# Two helices against a bacterial GAF domain

A proline sits in a surface loop of this bacterial GAF domain-containing protein, just after an isoleucine and just before a short helix. It forms part of a small nonpolar patch with acidic side chains on either side. The designs described here were variants of an 82-residue minibinder that laid two helices across that patch and the loops around it.

Target sequence: MTTLPANDDAVVKLRQVYASDGVRAAVVFLNSTTVHRFTSLYRFDGGTLRNITFYDRQNPHAEKCDDIPVEASYCVFVRDLHSAFLVSDAPEDDRVEGHANRATVKRYCGVPLRDRDGKMFGSICHFDLSPGPISDRDVELLEHMASLLRPTF

Starting binder: GLTPEDQFILRLLDGLEDYLDQFPEAIRSGEADDEEIEDVRSHAETYANYAYKQRGKVAPSVRARAEALFARFDALDAEYNQ

Folding the sequences together gives this model.
């Protein structure tokens, strides 16, 4: 995976927005960089996926979504694999066979969030209700956000 | 036959039932502090609410179980908060 340089325009803007306006503003900015409808930030809490913040470009006033069992989200795979998890076409991807969201969440890219000790505490993801490509840039910007969140958690 | 959605919800309901079986004992024992009790309750609430919201998408027997366990959680939660 190609790592975006520190002076990349979107990386610089993400850092500025996070520093000046906080976590939700950064999540909204991240959503502006992708074609995915949703961007969401979660904390793992045992078997529960706790929403820290949420952005739906079709309903931008909603700032939170429900906490859910982690197994009800593809974030379960980020947790269990300790790595990024990418699905471009969930109905055609055997890794998500049997998952409750397979028919609904058709595109997903998520990365783990780790604290300063390297302990995974959550995930940040883009997802959509239609299949389609996931760019390297989508993942790299999510990973830059994960890096920015590391000192805070 | 049971669909994958039925099977997933049944697994969540098994976990919820285990919690509901243990919750009164955790409160009565006095060994757990308020934060620990609230943590367990919060996880159970998440499972109960999710299974209940999905009840329209599952077989009638799974729906009935989801409704029964949700009602059981609600009653225990009301008792805990008295």

Every structure and binding effect below was inferred by computation, and none was observed in an experiment. Each round applied one or two swaps to the best design so far and was compared with that design.

## Helix 2 and the proline loop

Round 1 changed Tyr47 to Leu in the binder's second helix, and computed binding went down sharply. The tyrosine had rested against the target's Pro69, whereas the leucine variant could not be placed on the target with confidence. Aromatic rings stack well on proline, and a branched aliphatic side chain probably could not supply the same flat face. Tyr47 stayed.

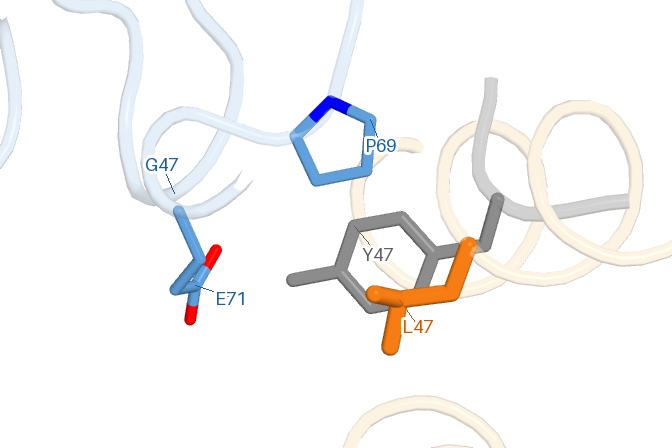
Tyr47 to Leu, with the old side chain in gray, the new one in orange, and the target's Gly47, Pro69 and Glu71 in blue. In every panel, a dashed line is a polar contact in that particular model; only those that persist from model to model count as bonds in the text.

In round 2, Lys53 to His, farther along the same helix, gave a predicted loss. The lysine had formed a salt bridge with the target's Asp66, and the variant had no reliable bound arrangement. Histidine is shorter and mostly uncharged at neutral pH, which likely made it a poorer partner for the aspartate. The swap was dropped.

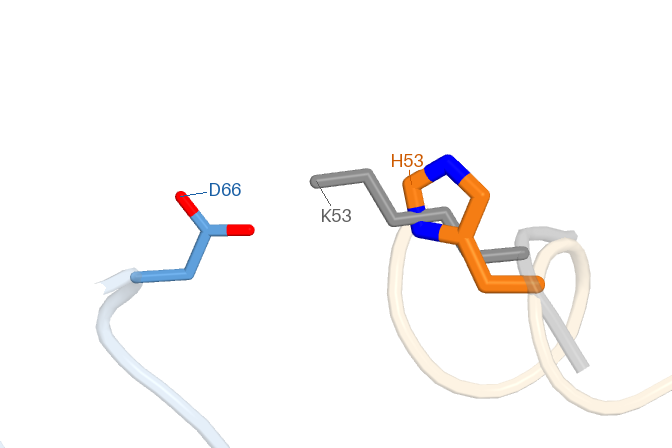
Lys53 to His, beside the target's Asp66.

## Helix 1 and the middle of helix 2

Round 3 swapped Phe8 to Ala in helix 1, which was predicted to strengthen binding. The phenylalanine had touched the target's Glu71, Ala72 and Ala100, while alanine reached only Ala100, and the binder's Pro4 also lost contact with the target's Gly98. In exchange, the binder's Leu12 met the target's Glu71, and its Tyr47 gained hydrogen bonds to Glu71 and the backbone of the target's Gly47. The bulky ring may have kept these neighbors from settling into place. Ala8 was carried forward.

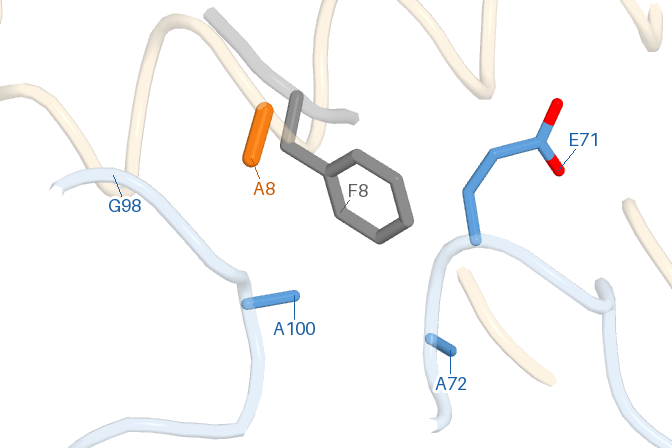
Phe8 to Ala, with the target's Glu71, Ala72, Gly98 and Ala100.

Thr46 to Phe, in the middle of helix 2, brought a large predicted loss in round 4. Threonine had nestled among the target's Thr48, Asp67 and Ile68, and no convincing complex emerged with phenylalanine there. The space was probably too tight for a ring, and the swap was discarded.

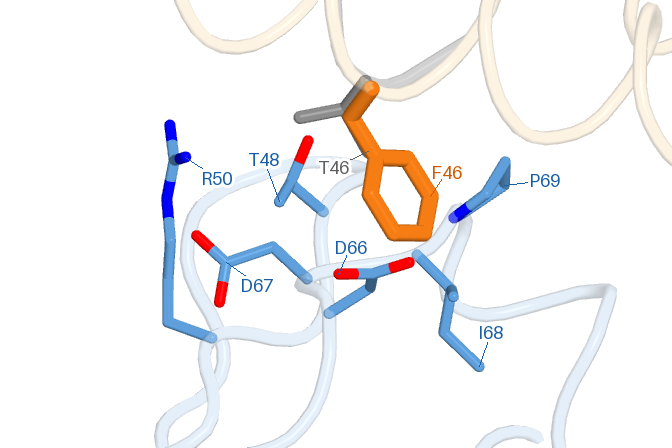
Thr46 to Phe, overlaid on the earlier design's pose near the target's Thr48, Asp67 and Ile68.

Round 5 combined Glu5 to Phe in helix 1 with Thr46 to Val, and predicted affinity was much higher. The binder's Glu5 had only grazed the target's His99, but Phe5 lay against the target's Ala100. Val46 kept threonine's target partners, Thr48, Asp67 and Ile68. Valine has nearly the same shape with a methyl in place of the hydroxyl, which may suit the isoleucine better. Either swap could have supplied the gain, and both entered the best design so far.

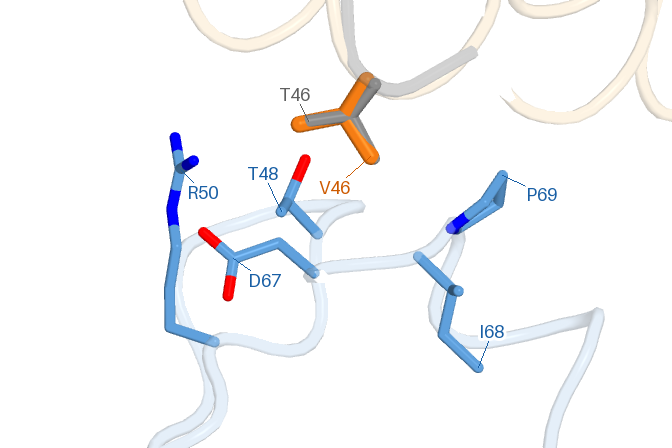
Thr46 to Val, among the target's Thr48, Asp67, Ile68 and Pro69.

Round 6 paired Tyr47 to Glu with Lys53 to Leu and was predicted to weaken binding greatly. The variant had no dependable placement. It gave up the tyrosine's contacts with the target's Gly47, Pro69 and Glu71, along with the salt bridge to Asp66. Adding a negative charge while removing a positive one plausibly suited this acidic surface poorly, though the two effects could not be separated. Neither swap was kept.

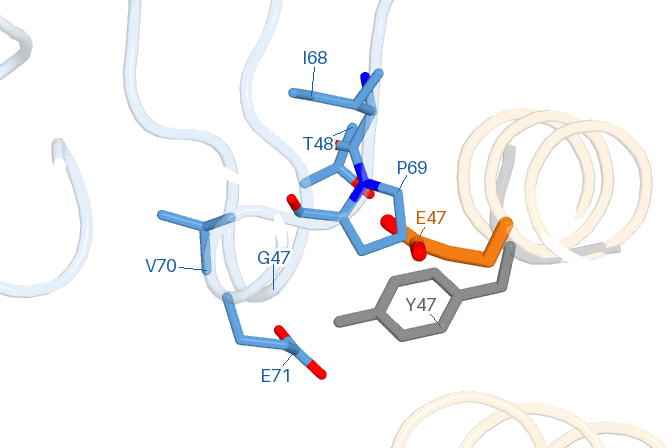
Tyr47 to Glu, superimposed on the earlier design's pose beside the target's Gly47, Pro69 and Glu71.

In round 7, Phe5 to His left computed binding about level. The binder's histidine still leaned on the target's Ala100 and added a hydrogen bond to its backbone. Either ring seemed adequate here, perhaps because a hydrogen bond at the edge of an interface largely replaces one to water. Phe5 remained.

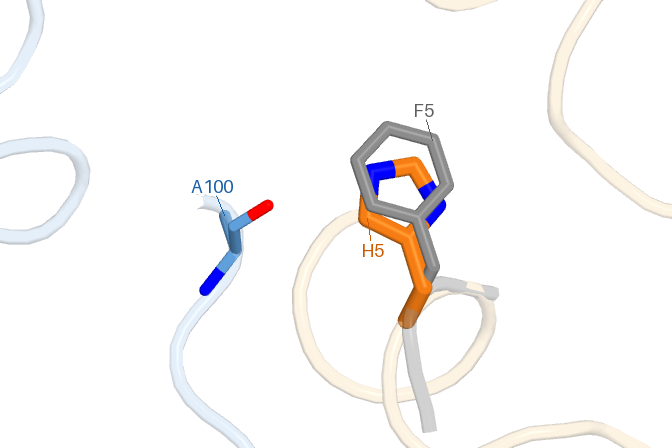
Phe5 to His, next to the target's Ala100.

## Around the rim and across the center

Round 8 changed Gln22 to Glu, late in helix 1, with no appreciable change in predicted affinity. Neither side chain made lasting contact with the target, so the added charge presumably faced solvent. The swap was not adopted.

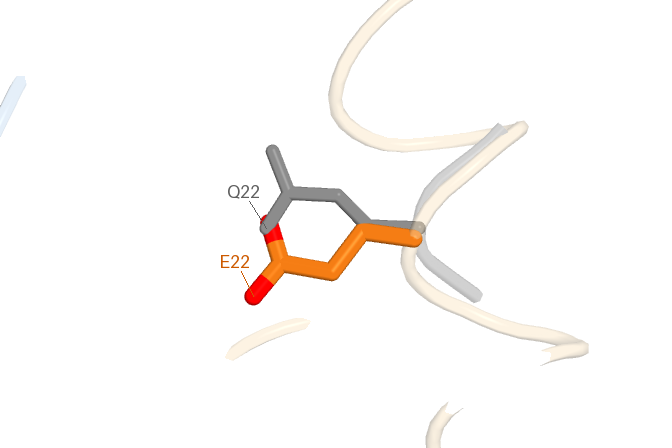
Gln22 to Glu, with no target residue near enough to draw.

Round 9 tried Arg11 to Leu in helix 1 together with Tyr47 to Phe, and computed binding held roughly steady. Arginine's hydrogen bond to the backbone of the target's Gly98 disappeared, and leucine found no regular partner. The binder's Phe47 still covered the target's Gly47 and Pro69 but lacked tyrosine's hydrogen bonds, and both it and the binder's Leu12 lost touch with Glu71. Unless the swaps offset each other, the ring at position 47 mattered more than its hydroxyl. Arg11 and Tyr47 stayed.

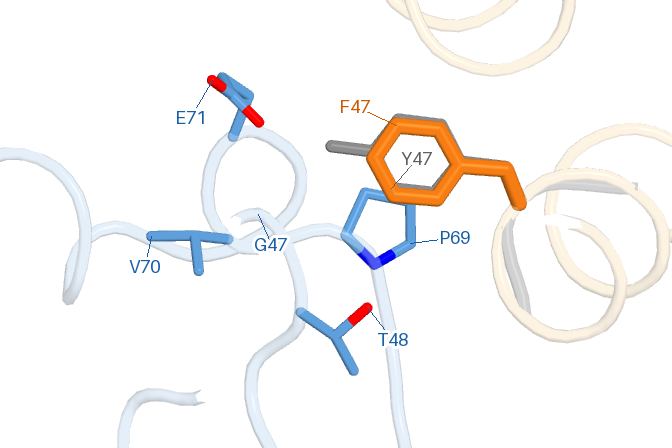
Tyr47 to Phe, with the target's Gly47, Pro69 and Glu71.

Asp39 to Lys, early in helix 2, was predicted to make little difference in round 10. The aspartate had sat near the target's Asp45, a pairing of like charges. Lysine removed that pairing but formed no stable contact of its own, suggesting that any repulsion had been weak or screened by water. The design kept Asp39.

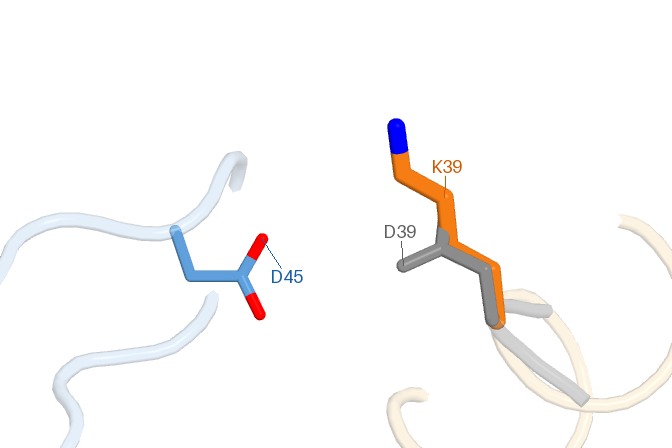
Asp39 to Lys, near the target's Asp45.

In round 11, Tyr19 to His in helix 1 and Tyr50 to Ile in helix 2 produced a steep predicted loss. The binder's Tyr19 had only brushed the target's Gly47, while its Tyr50 had spread over the target's Ile68, Pro69 and Ala72. The variant's position on the target was uncertain. Losing the broad ring at position 50 seemed the likelier cause, but neither swap was tested alone, and both were set aside.

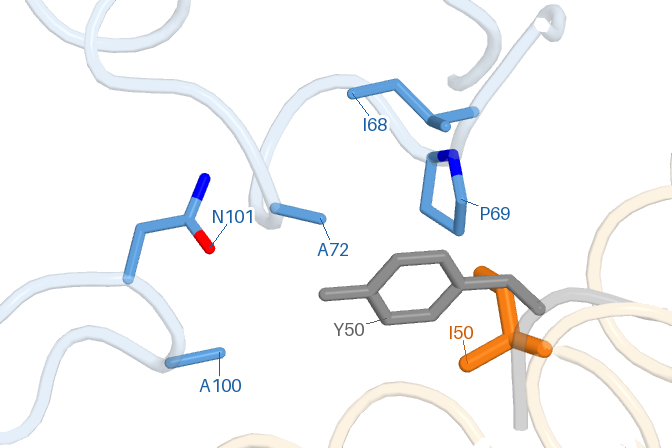
Tyr50 to Ile, laid onto the earlier design's pose by the target's Ile68, Pro69 and Ala72.

Round 12 changed the binder's Ala8 to His and Val46 to Tyr, and predicted affinity was far lower. Alanine had fitted against the target's Ala100, and valine against Thr48, Asp67 and Ile68. With rings at both sites, no trustworthy complex formed in the prediction. Each position had already fared worse with phenylalanine than with a small residue, so crowding at either was plausible. The small residues were retained.

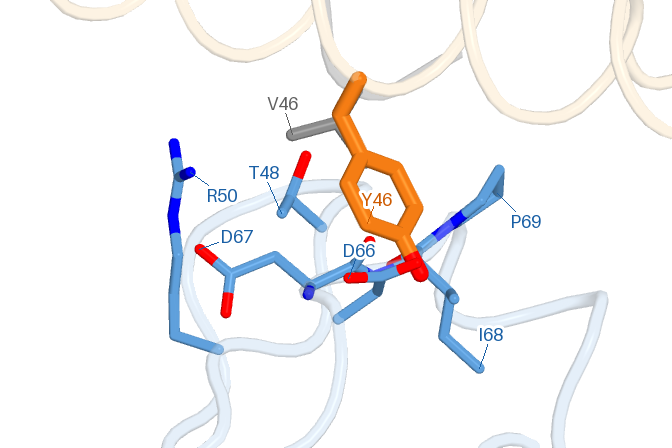
Val46 to Tyr, overlaid on the earlier design's pose among the target's Thr48, Asp67 and Ile68.

## Helix 2 and the glycine turn

Round 13 joined Glu31 to Asp, in a binder loop, with His43 to Asn in helix 2, and computed binding was essentially unchanged. Position 31 had no persistent target contact in either form. His43 had rested on the target's Asp45 and hydrogen-bonded to Thr48. Asparagine lost the Asp45 contact but kept a bond to Thr48 and added bonds to the target's backbone at Gly47 and Thr48. This looked like an even trade between polar side chains, and neither swap was carried forward.

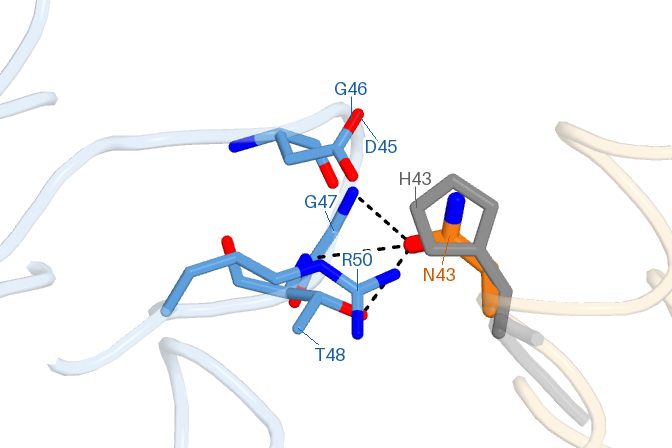
His43 to Asn, facing the target's Asp45, Gly46, Gly47 and Thr48.

The swap in round 14, Val46 to Met, was expected to hurt binding badly. Valine's fit against the target's Thr48, Asp67 and Ile68 gave way to a binder with no well-defined placement. Methionine is nonpolar and flexible but longer, so this site apparently called for compactness that hydrophobicity could not replace. Val46 stayed.

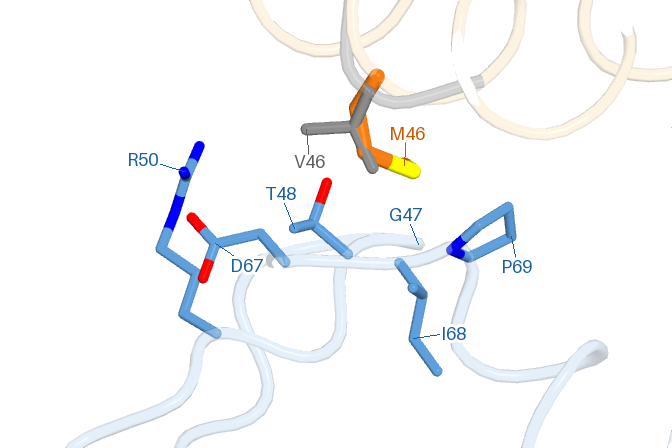
Val46 to Met, with the target's Thr48, Asp67, Ile68 and Pro69.

Round 15 changed the binder's Asp39 to Asn, and predicted affinity hardly moved. The neutral amide removed the like-charge pairing with the target's Asp45 and made only glancing contact with it. As with lysine, the charge here seemed to count for little, and the best design so far was unchanged.

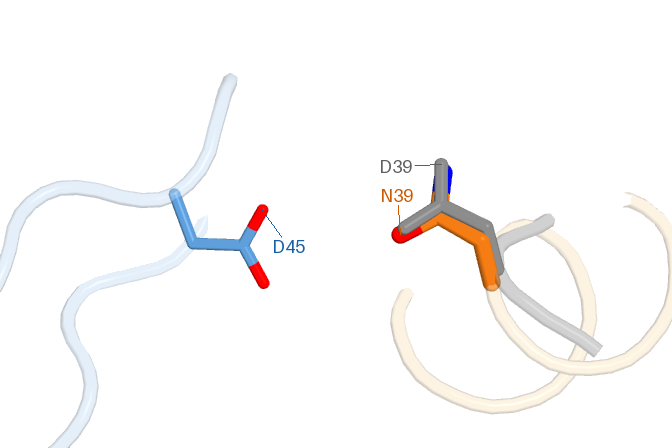
Asp39 to Asn, beside the target's Asp45.

With Tyr47 to Ser in round 16, computed binding went down a long way. Serine scarcely reached the target's Pro69 and lost the tyrosine's packing and hydrogen bonds at Gly47 and Glu71. Nearby, the binder's His43 shifted from the target's Asp45 to Gly47, and its Val46 picked up Pro69, evidently without making up the difference. The result again pointed to the aromatic ring, and Tyr47 was retained.

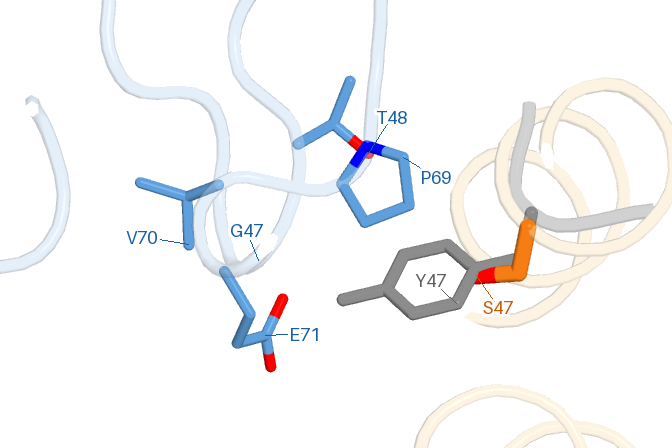
Tyr47 to Ser, near the target's Gly47, Pro69 and Glu71.

## The far end of helix 1

Round 17 swapped the binder's Pro24 to Ala for a predicted gain. Neither residue had a consistent contact with the target, so the contacts at this position did not explain the result. Proline lacks the backbone NH that helical hydrogen bonding uses, whereas alanine favors helices, and the swap may have steadied the binder's own fold. Ala24 became part of the best design so far.

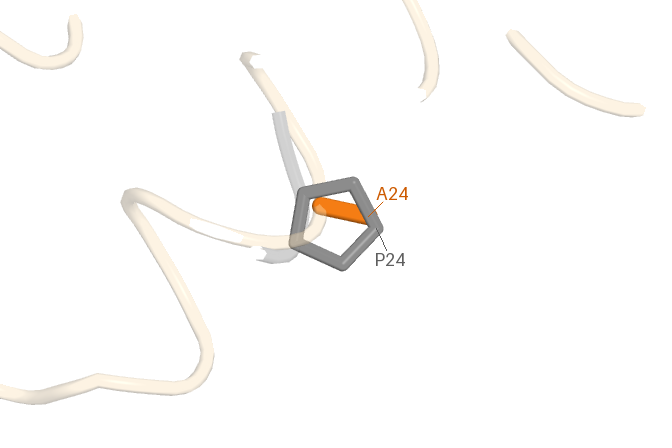
Pro24 to Ala, with no target residue close enough to show.

Next door, Glu25 to Arg had no clear effect on computed binding in round 18. Neither side chain engaged the target, and both are comfortable on a helix surface, which may be why reversing the charge mattered so little. The binder kept Glu25.

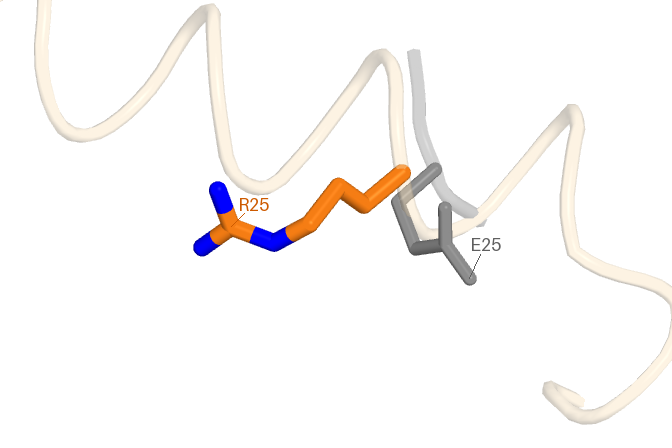
Glu25 to Arg, too far from the target for any of its residues to be drawn.

## Opposite the target's alanines

Round 19 combined the binder's Ala8 to Glu and Tyr50 to Arg, which was predicted to weaken binding severely. Ala8 had contacted the target's Ala100, and Tyr50 had covered Ile68, Pro69 and Ala72. The variant could not be positioned reliably. Both swaps put long, charged side chains against nonpolar partners, so either could have been responsible, and both were rejected.

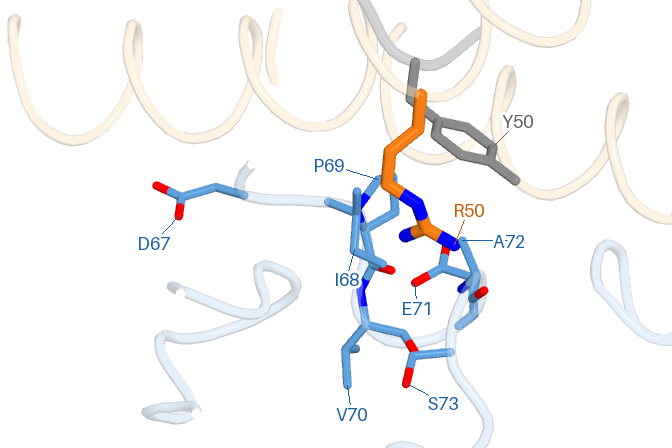
Tyr50 to Arg, superimposed on the earlier design's pose beside the target's Ile68, Pro69, Glu71 and Ala72.

## The whole interface

The best design overall came from round 17 and carried Glu5 to Phe, Phe8 to Ala, Pro24 to Ala and Thr46 to Val. Its predicted affinity was far higher than that of the starting binder, and its interface was modelled with confidence.

Final binder: GLTPFDQAILRLLDGLEDYLDQFAEAIRSGEADDEEIEDVRSHAEVYANYAYKQRGKVAPSVRARAEALFARFDALDAEYNQ

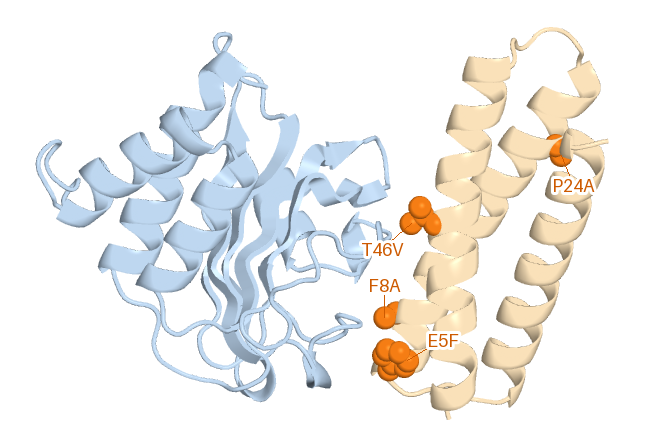
The final complex, with the target in pale blue, the binder in pale orange, and side chains that differ from the start as orange spheres.

The predictions favored a binder whose second helix covered the target's Ile68 and Pro69 with aromatic rings and a compact neighbor. Binder position 47 did best with tyrosine, or with phenylalanine in a paired swap. Position 46 suited a small branched residue, valine in the best design. Tyrosine was favored at position 50, although its replacements were only tried alongside other swaps. Around this core, the predictions preferred lysine at binder position 53 opposite the target's Asp66, and accepted histidine or asparagine at position 43 to hydrogen-bond with the target's Thr48.

On helix 1, the favored pattern was alanine at position 8, a ring at position 5 against the target's Ala100, and alanine in place of proline at position 24. The ring's own contribution was never isolated. Changes of charge at binder positions 22, 25 and 39 made little computed difference. The predictions argued most clearly against bulk at binder positions 8 and 46, and against giving up the aromatic rings that lay on the target's proline.